# Fitting a nanobody to a helical surface

How can a binder cover a surface where charged and greasy side chains lie close together? Burying nonpolar groups is favorable, but stripping water from a charge is costly unless a partner replaces it. A largely helical site on S-adenosylmethionine decarboxylase proenzyme from Atribacterota poses this problem.

Target: MEKEYLAKHLMIEIINSSFLNDAELMEDFLTNAAHLFGSEILVLKVHQFHPHGLSALMIMPESHIAVHTWPEYQFASMDIFLKASSEPSQSLPLIKKYFHPEDVKIAELERGIN

Starting nanobody (VHH): QVQLVESGGALVQPGGSLRLSCAASGFTYDIFSVRWYRQAPGKEREWVAGISGFTGPKSYEDSVEGRFTISRDDARNTVYLQMNSLKPEDTAVYYCTKWEFDEEEDRPKRYWGQGTQVTVSS

The predicted pose of the binder on its target:
């Protein structure tokens, strides 16, 4: 058996989407994402900008999710960095349920020893 | 049918203690994120405390930190707010709130309990 990397890093563009300016909704999304990955939450912070926009960070063991939203452009960027035993793409249905994007573009990197 | 029921509100003297309960039923999953809000007469509803997820962190509004403690009992699907060293400014109706997916609107929706009155007065 071959072990090629320590983490997967999924970069996500959430395009023409809604519900990008409610900090409590973002916190609920991140909490459900942690549960989906079977992970505990070490740190969860959502910062609300005025008049709009959010920046959020969730730290999990050897993992994190970072989000920035631009509600005025109906756009969000998201980084999902997970230890190798987890699959970041499992969150895509959850993203669609929370933010109703018209399109989602992704890039994925294997991170660590190789 | 989702339901949140608060209880434990009472009249108490300054410096006293109360424990509020928020019992949840009908939700699809265990309680992931539950928040307490309060609304004093003539003021907007304000956030007080929250617990995120099954093992997530607890958080508190600055004026209650060190005096209030949020906790959960998963077997009873209930969240508690222990309030110590109560002050007259803590007088308010206290509400718990939780998000749940609403299939009719195809989105998460915030649910509120009906509230429990806390009055701190000599």
């Amino acid at each position: 058996m071959e072990k090629e990397y320590l983490a997967k890093h999924l970069m996500i563009e959430i395009i023409n989407s809604s519900f990008l300016n409610d900090a409590e909704l973002m916190e609920d999304f991140l909490t459900n994402a942690a549960h989906l990955f079977g992970s505990e939450i070490l740190v969860l912070k959502v910062h609300q900008f005025h008049p709009h926009g959010l920046s959020a960070l969730m730290i999990m063991p050897e993992s994190h999710i970072a989000v920035h939203t631009w509600p005025e452009y109906q756009f969000a960027s998201m980084d999902i960095f997970l230890k190798a035993s987890s699959e970041p793409s499992q969150s895509l249905p959850l993203i669609k349920k929370y933010f109703h994007p018209e399109d989602v573009k992704i890039a994925e990197l294997e991170r660590g020893i190789n | 049918q989702v339901q949140l029921v608060e209880s434990g509100g009472a009249l108490v003297q300054p410096g006293g203690s109360l424990r509020l309960s928020c019992a949840a039923s009908g939700f699809t999953y265990d309680i992931f994120s539950v928040r307490w809000y309060r609304q004093a007469p003539g003021k907007e509803r304000e956030w007080v405390a929250g617990i995120s997820g099954f093992t997530g962190p607890k958080s508190y509004e600055d004026s209650v930190e060190g005096r209030f403690t949020i906790s959960r009992d998963d077997a009873r699907n209930t969240v508690y707010l222990q309030m110590n060293s109560l002050k007259p400014e803590d007088t308010a109706v206290y509400y718990c709130t939780k998000w749940e997916f609403d299939e009719e609107e195809d989105r998460p929706k915030r649910y509120w309990g009906q509230g429990t009155q806390v009055t701190v007065s000599s």

All structures, and all verdicts on whether binding rises, falls or holds, are computed rather than measured. Numbering runs sequentially along each chain, without an antibody scheme. Each round mutates the baseline, the best binder so far.

## Round 1

Will S52→A/P57→Y/W99→P let the binder engage the target more strongly?

No, it is predicted to engage less strongly. CDR2 loses a hydroxyl and gains an aromatic ring, while CDR3 trades an indole for proline. Neither this variant nor the starting design can be placed reliably on the target, so contacts offer no explanation.

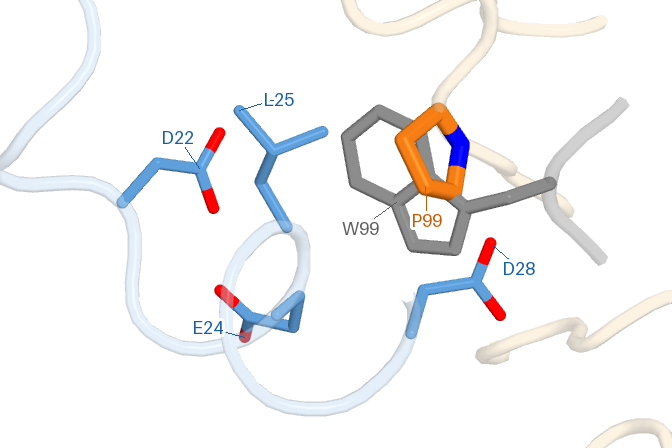
W99→P near target D22, E24, L25 and D28, with the old side chain gray, the new one orange and target residues blue. Dashes in these pictures mark polar contacts in a single prediction; the text follows the consensus of the predictions, so the two can differ.

## Round 2

Does F101→D weaken the interaction?

Yes, the modelled interaction weakens. A CDR3 ring becomes a carboxylate, but the binding geometry remains uncertain, and so does the cause.

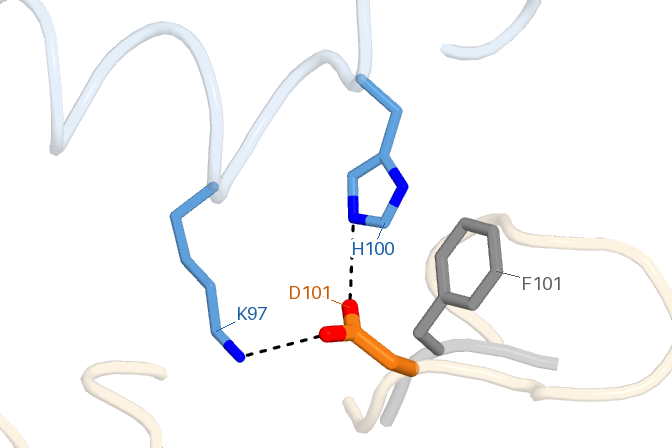
F101→D near target K97 and H100, with the old binder laid onto the new pose.

## Round 3

Should P57→V/F101→L/R110→K bind worse than the baseline?

Yes, it is expected to bind worse. Without a dependable pose, the CDR2 mutation and the two in CDR3 cannot be disentangled.

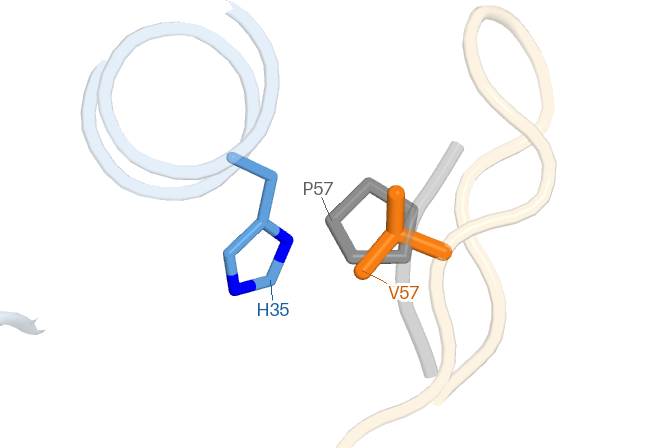
P57→V near target H35, with the old binder laid onto the new pose.

## Round 4

Will R110→K alone strengthen binding?

Yes, predicted binding is far stronger, and this becomes the baseline. The binder now takes a well-defined pose, with K110 in CDR3 forming a salt bridge to target E24. Since the charge is unchanged, lysine's smaller head group may simply fit better. Its companions in round 3 apparently masked the benefit.

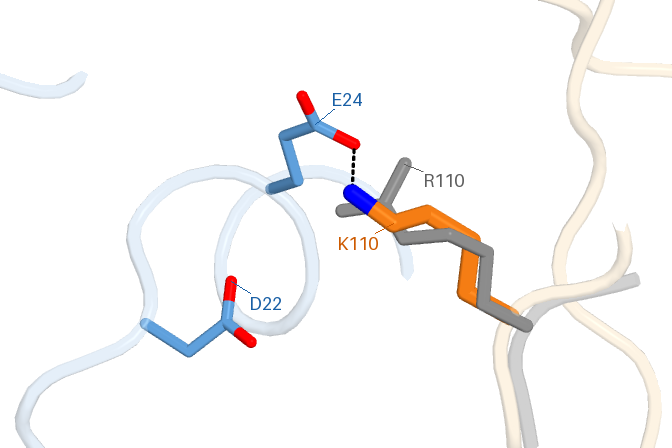
R110→K near target D22 and E24.

## Round 5

Does D106→G loosen the binder's hold?

Yes, the computed hold is far weaker. D106 in CDR3 makes a backbone hydrogen bond to target H100, whereas the variant has no trustworthy pose. Glycine can still make backbone bonds, so added flexibility or lost charge in this particular loop sequence may be responsible.

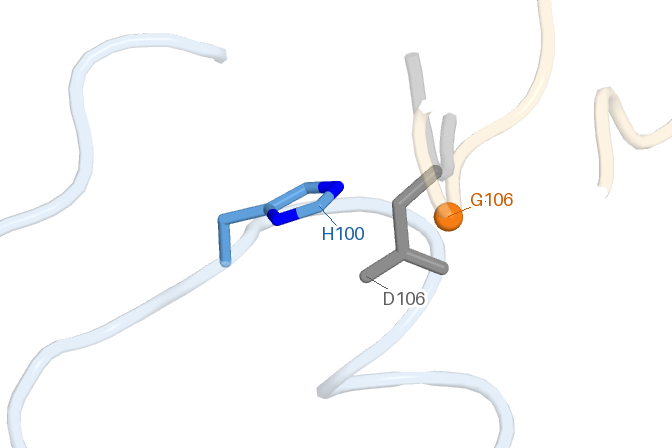
D106→G near target H100.

## Round 6

Should the Y29→S variant bind worse than the baseline?

No, it is predicted to bind better, and it is kept. Y29 in CDR1 hydrogen-bonds to target K97, while serine makes no lasting contact. The contacts alone do not explain the gain.

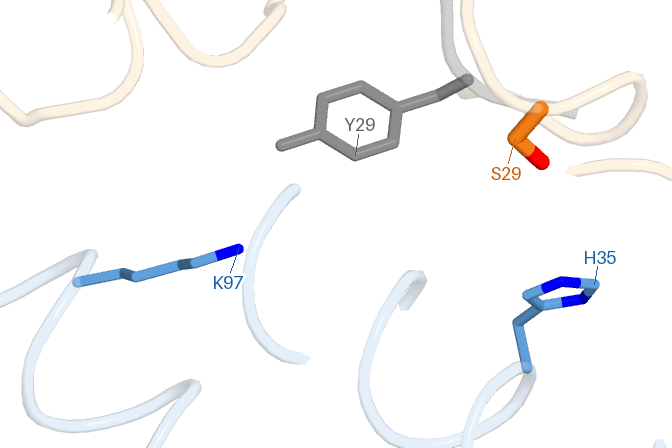
Y29→S near target H35 and K97.

## Round 7

Will R35→Y/P57→F/W99→R make the binder engage more strongly?

No, the model has it engaging far less strongly, in a different pose. Binder R35 in CDR1 forms salt bridges with target E24 and E27, whereas tyrosine only grazes D28. Position 57 moves from target I41 to H35. Binder W99 lies against D22, E24, L25 and D28, while arginine pairs with D22 and E24. The new salt bridges apparently cannot repay the losses, though no single mutation can be blamed.

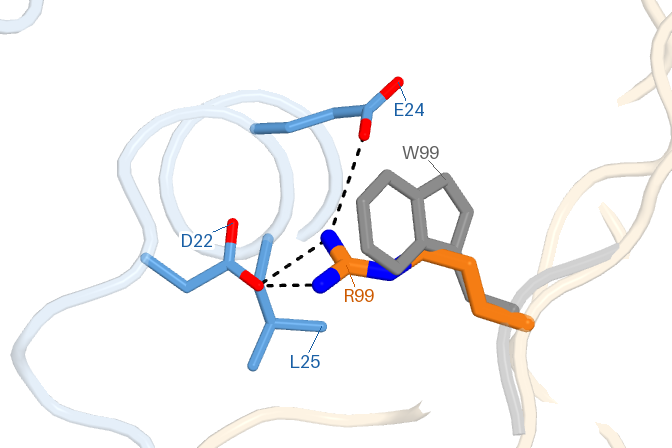
W99→R near target D22, E24 and L25, with the old binder laid onto the new pose.

## Round 8

Does I31→L/P57→Y/E104→D weaken the interaction?

No, the predicted interaction tightens, and all three mutations carry forward. In CDR1, I31 rests on target H35, whereas L31 meets N32 and makes backbone hydrogen bonds to N32 and Y98. Binder Y57 extends proline's contact with target I41 to T31 and L44, plausibly covering more nonpolar surface. Position 104 in CDR3 has no steady partner either way.

As the pose shifts, binder F32 gains target L25, D28 and Y98. Binder S52 loses its hydrogen bond to E27, and W99 its packing against E24 and D28. Credit belongs to the set.

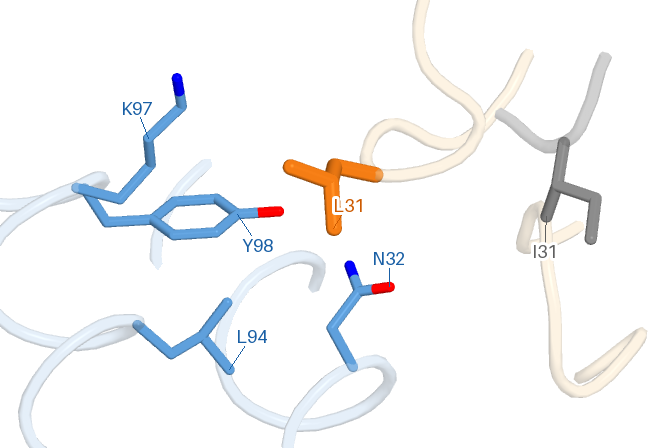
I31→L near target N32, L94, K97 and Y98, with the old binder laid onto the new pose.

## Round 9

Should S33→N/R35→K/Y57→N bind worse than the baseline?

Yes, it is expected to bind far worse, and its placement becomes uncertain. In the baseline, S33 in CDR1 hydrogen-bonds to target D28, R35 pairs with target E24, E27 and D28, and Y57 covers the patch around target I41. Disturbing any of these could account for the drop.

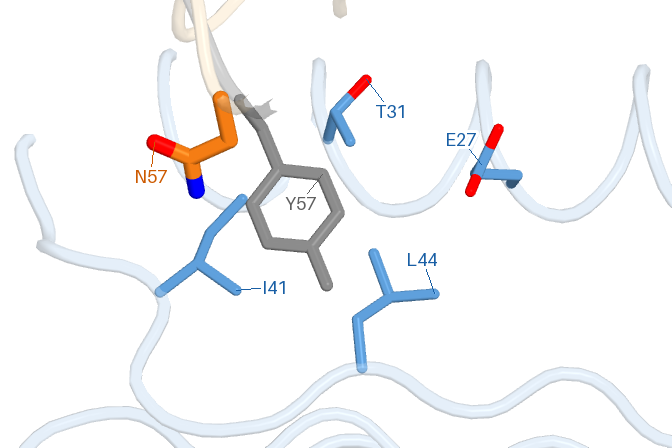
Y57→N near target E27, T31, I41 and L44, with the variant laid onto the earlier pose.

## Round 10

Will R107→S give the binder a stronger grip?

No, the modelled grip is far weaker. R107 in CDR3 leans on target F19, and serine touches both F19 and H100, but neighboring binder D106 loses its salt bridge to target K97. A larger side chain may cover F19 better or support the loop.

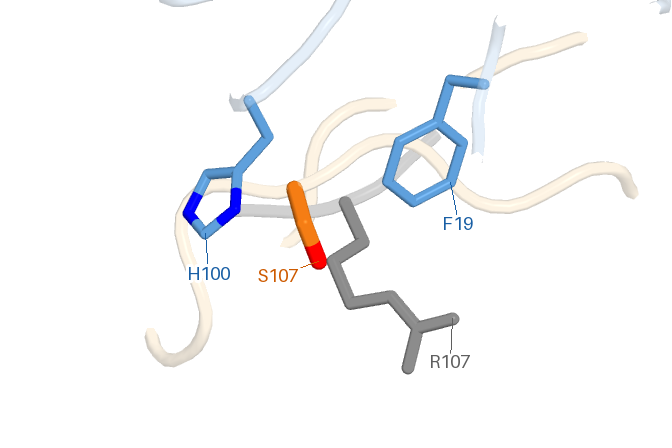
R107→S near target F19 and H100.

## Round 11

Does S33→K weaken binding?

Yes, predicted binding falls sharply. Lysine lies against target E27 and D28 and forms a salt bridge with E27, but gives up serine's hydrogen bonds to D28. Binder L31 gains target Y98, while S52 loses target T31 and Y57 loses L44. The long side chain may disrupt a close fit despite its complementary charge.

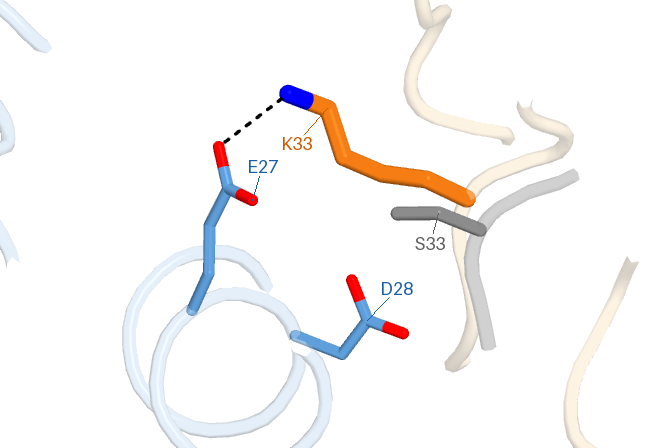
S33→K near target E27 and D28.

## Round 12

Should E105→T/D106→G/R107→F bind worse than the baseline?

No, it is predicted to bind better and becomes the baseline. Position 105 only brushes target H100, before and after. G106 gives up the salt bridge to target K97 but keeps the backbone bond to H100, and F107 covers H100 as well as F19, a natural pairing of rings. D106→G hurt in round 5, so its effect seems to depend on the surrounding sequence. No mutation's share is isolated here.

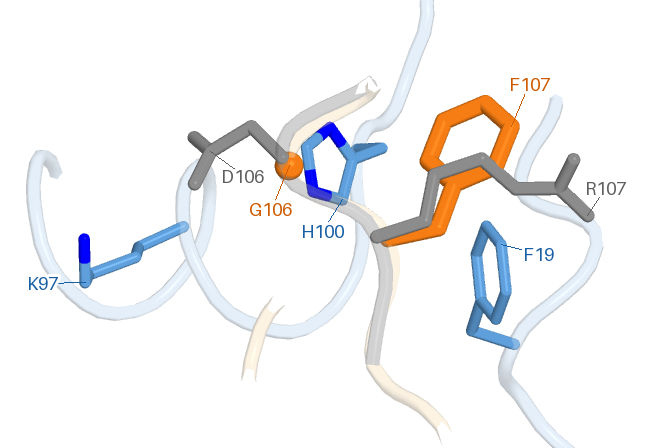
D106→G/R107→F near target F19, K97 and H100.

## Round 13

Will F54→R/Y57→R/P108→F strengthen engagement?

No, computed engagement is far weaker, and no reliable pose remains. In the baseline, F54 in CDR2 rests on target H35, Y57 on T31, I41 and L44, and P108 in CDR3 on F19 and L25. Arginines may suit these packing roles poorly, and removing proline may unsettle the loop.

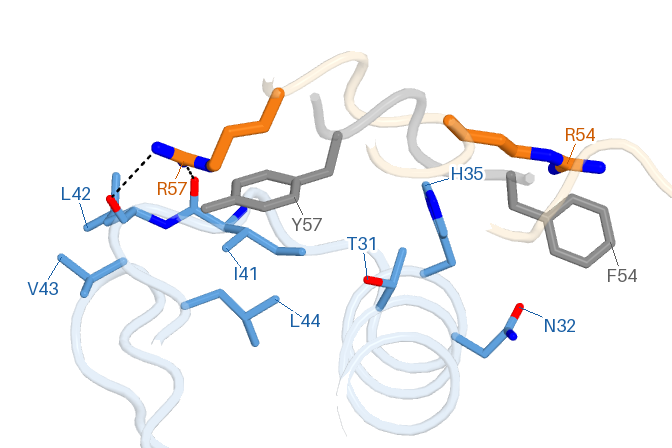
F54→R/Y57→R near target T31, N32, H35, I41, L42, V43 and L44.

## Round 14

Does F107→W weaken the interaction?

Yes, the predicted interaction weakens. Both rings contact target F19 and H100, so the partners do not explain the difference. The indole may be too bulky.

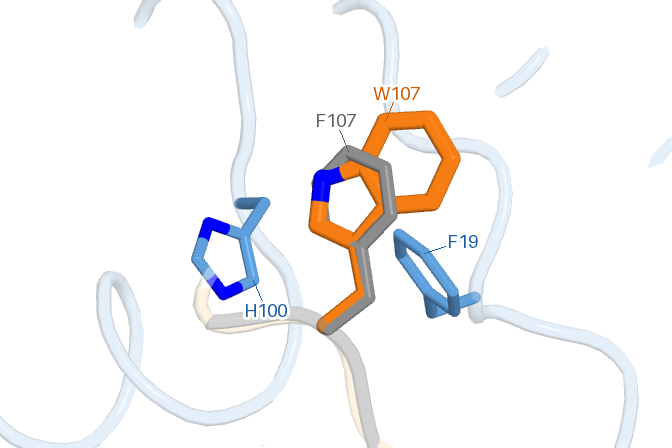
F107→W near target F19 and H100.

## Round 15

Should the L31→D variant bind worse than the baseline?

No, it is expected to bind about as well, and leucine stays. Aspartate replaces packing against target N32 and K97 with a hydrogen bond and a salt bridge, respectively, and keeps the backbone bond to Y98. Binder F54 also gains N32. The new contacts seem to balance those lost.

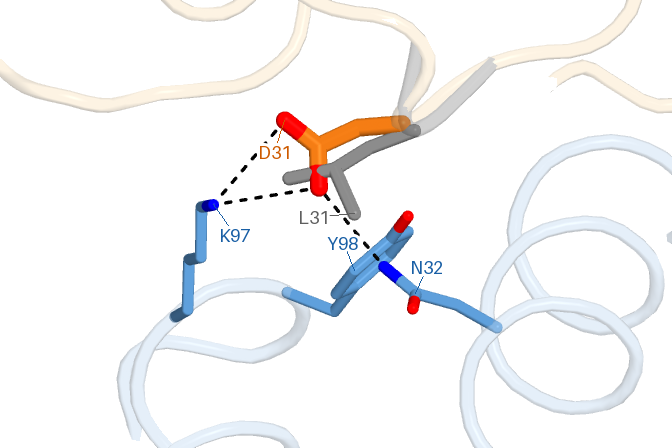
L31→D near target N32, K97 and Y98.

## Round 16

Will L31→M/S33→Y/T105→A let the binder engage more strongly?

No, it is predicted to engage less strongly. M31 touches target Y98 but lacks leucine's backbone bonds, and Y33 trades hydrogen bonds to target D28 for packing against E27 and T31. Position 105 still only skims H100. Binder D30 gains a backbone bond to target N32 and W99 regains D28, but binder F32 loses L25, D28 and Y98, suggesting that CDR1 sits less well.

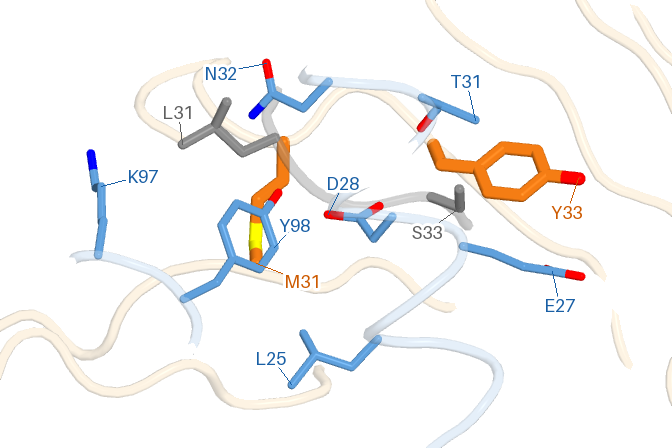
L31→M/S33→Y near target L25, E27, D28, T31, N32, K97 and Y98.

## Round 17

Does F107→Y weaken the interaction?

No, the modelled interaction is essentially unaffected, and phenylalanine stays. Tyrosine covers the same target residues, F19 and H100, and its hydroxyl appears neither to help nor to hinder.

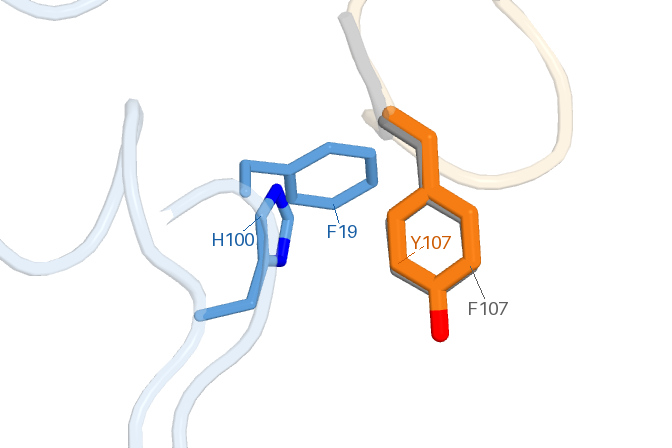
F107→Y near target F19 and H100.

## What this target wants

The best design comes from round 12. It carries Y29→S/I31→L/P57→Y/E104→D/E105→T/D106→G/R107→F/R110→K and is predicted to bind far better than the start, with a confidently modelled interface.

Final nanobody: QVQLVESGGALVQPGGSLRLSCAASGFTSDLFSVRWYRQAPGKEREWVAGISGFTGYKSYEDSVEGRFTISRDDARNTVYLQMNSLKPEDTAVYYCTKWEFDEDTGFPKKYWGQGTQVTVSS

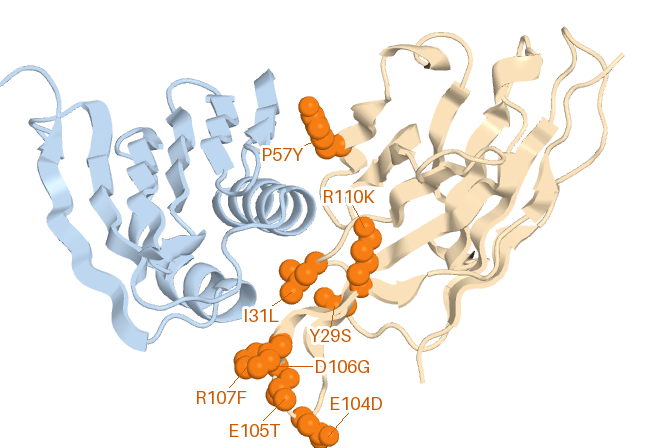
The final complex, with the target pale blue, the binder pale orange and side chains that differ from the start as orange spheres.

The predictions favor closely fitted polar partners for the acidic helix. Binder R35 pairs with target E24, E27 and D28, and the small S33 hydrogen-bonds to D28. Target E24 also takes hydrogen bonds from binder W99 and framework Y37, plus a salt bridge from position 110, where lysine is favored over arginine.

Around this center, they favor rings. Binder F54 and Y57 cover target H35 and the I41/L44 patch, binder F32 and F101 meet target Y98, and binder P108 rests on target F19 and L25. Position 107 suits phenylalanine or tyrosine against target F19 and H100. Binder positions 31 and 106 contribute backbone hydrogen bonds, and 31 accepts either leucine or aspartate.

The predictions disfavor long side chains at 33, serine or tryptophan at 107, and glycine at 106 in the original loop. Combinations replacing R35, Y57 or W99 also fare poorly. Positive charge is no shortcut on this acidic surface, because a new salt bridge can cost more in fit than it returns.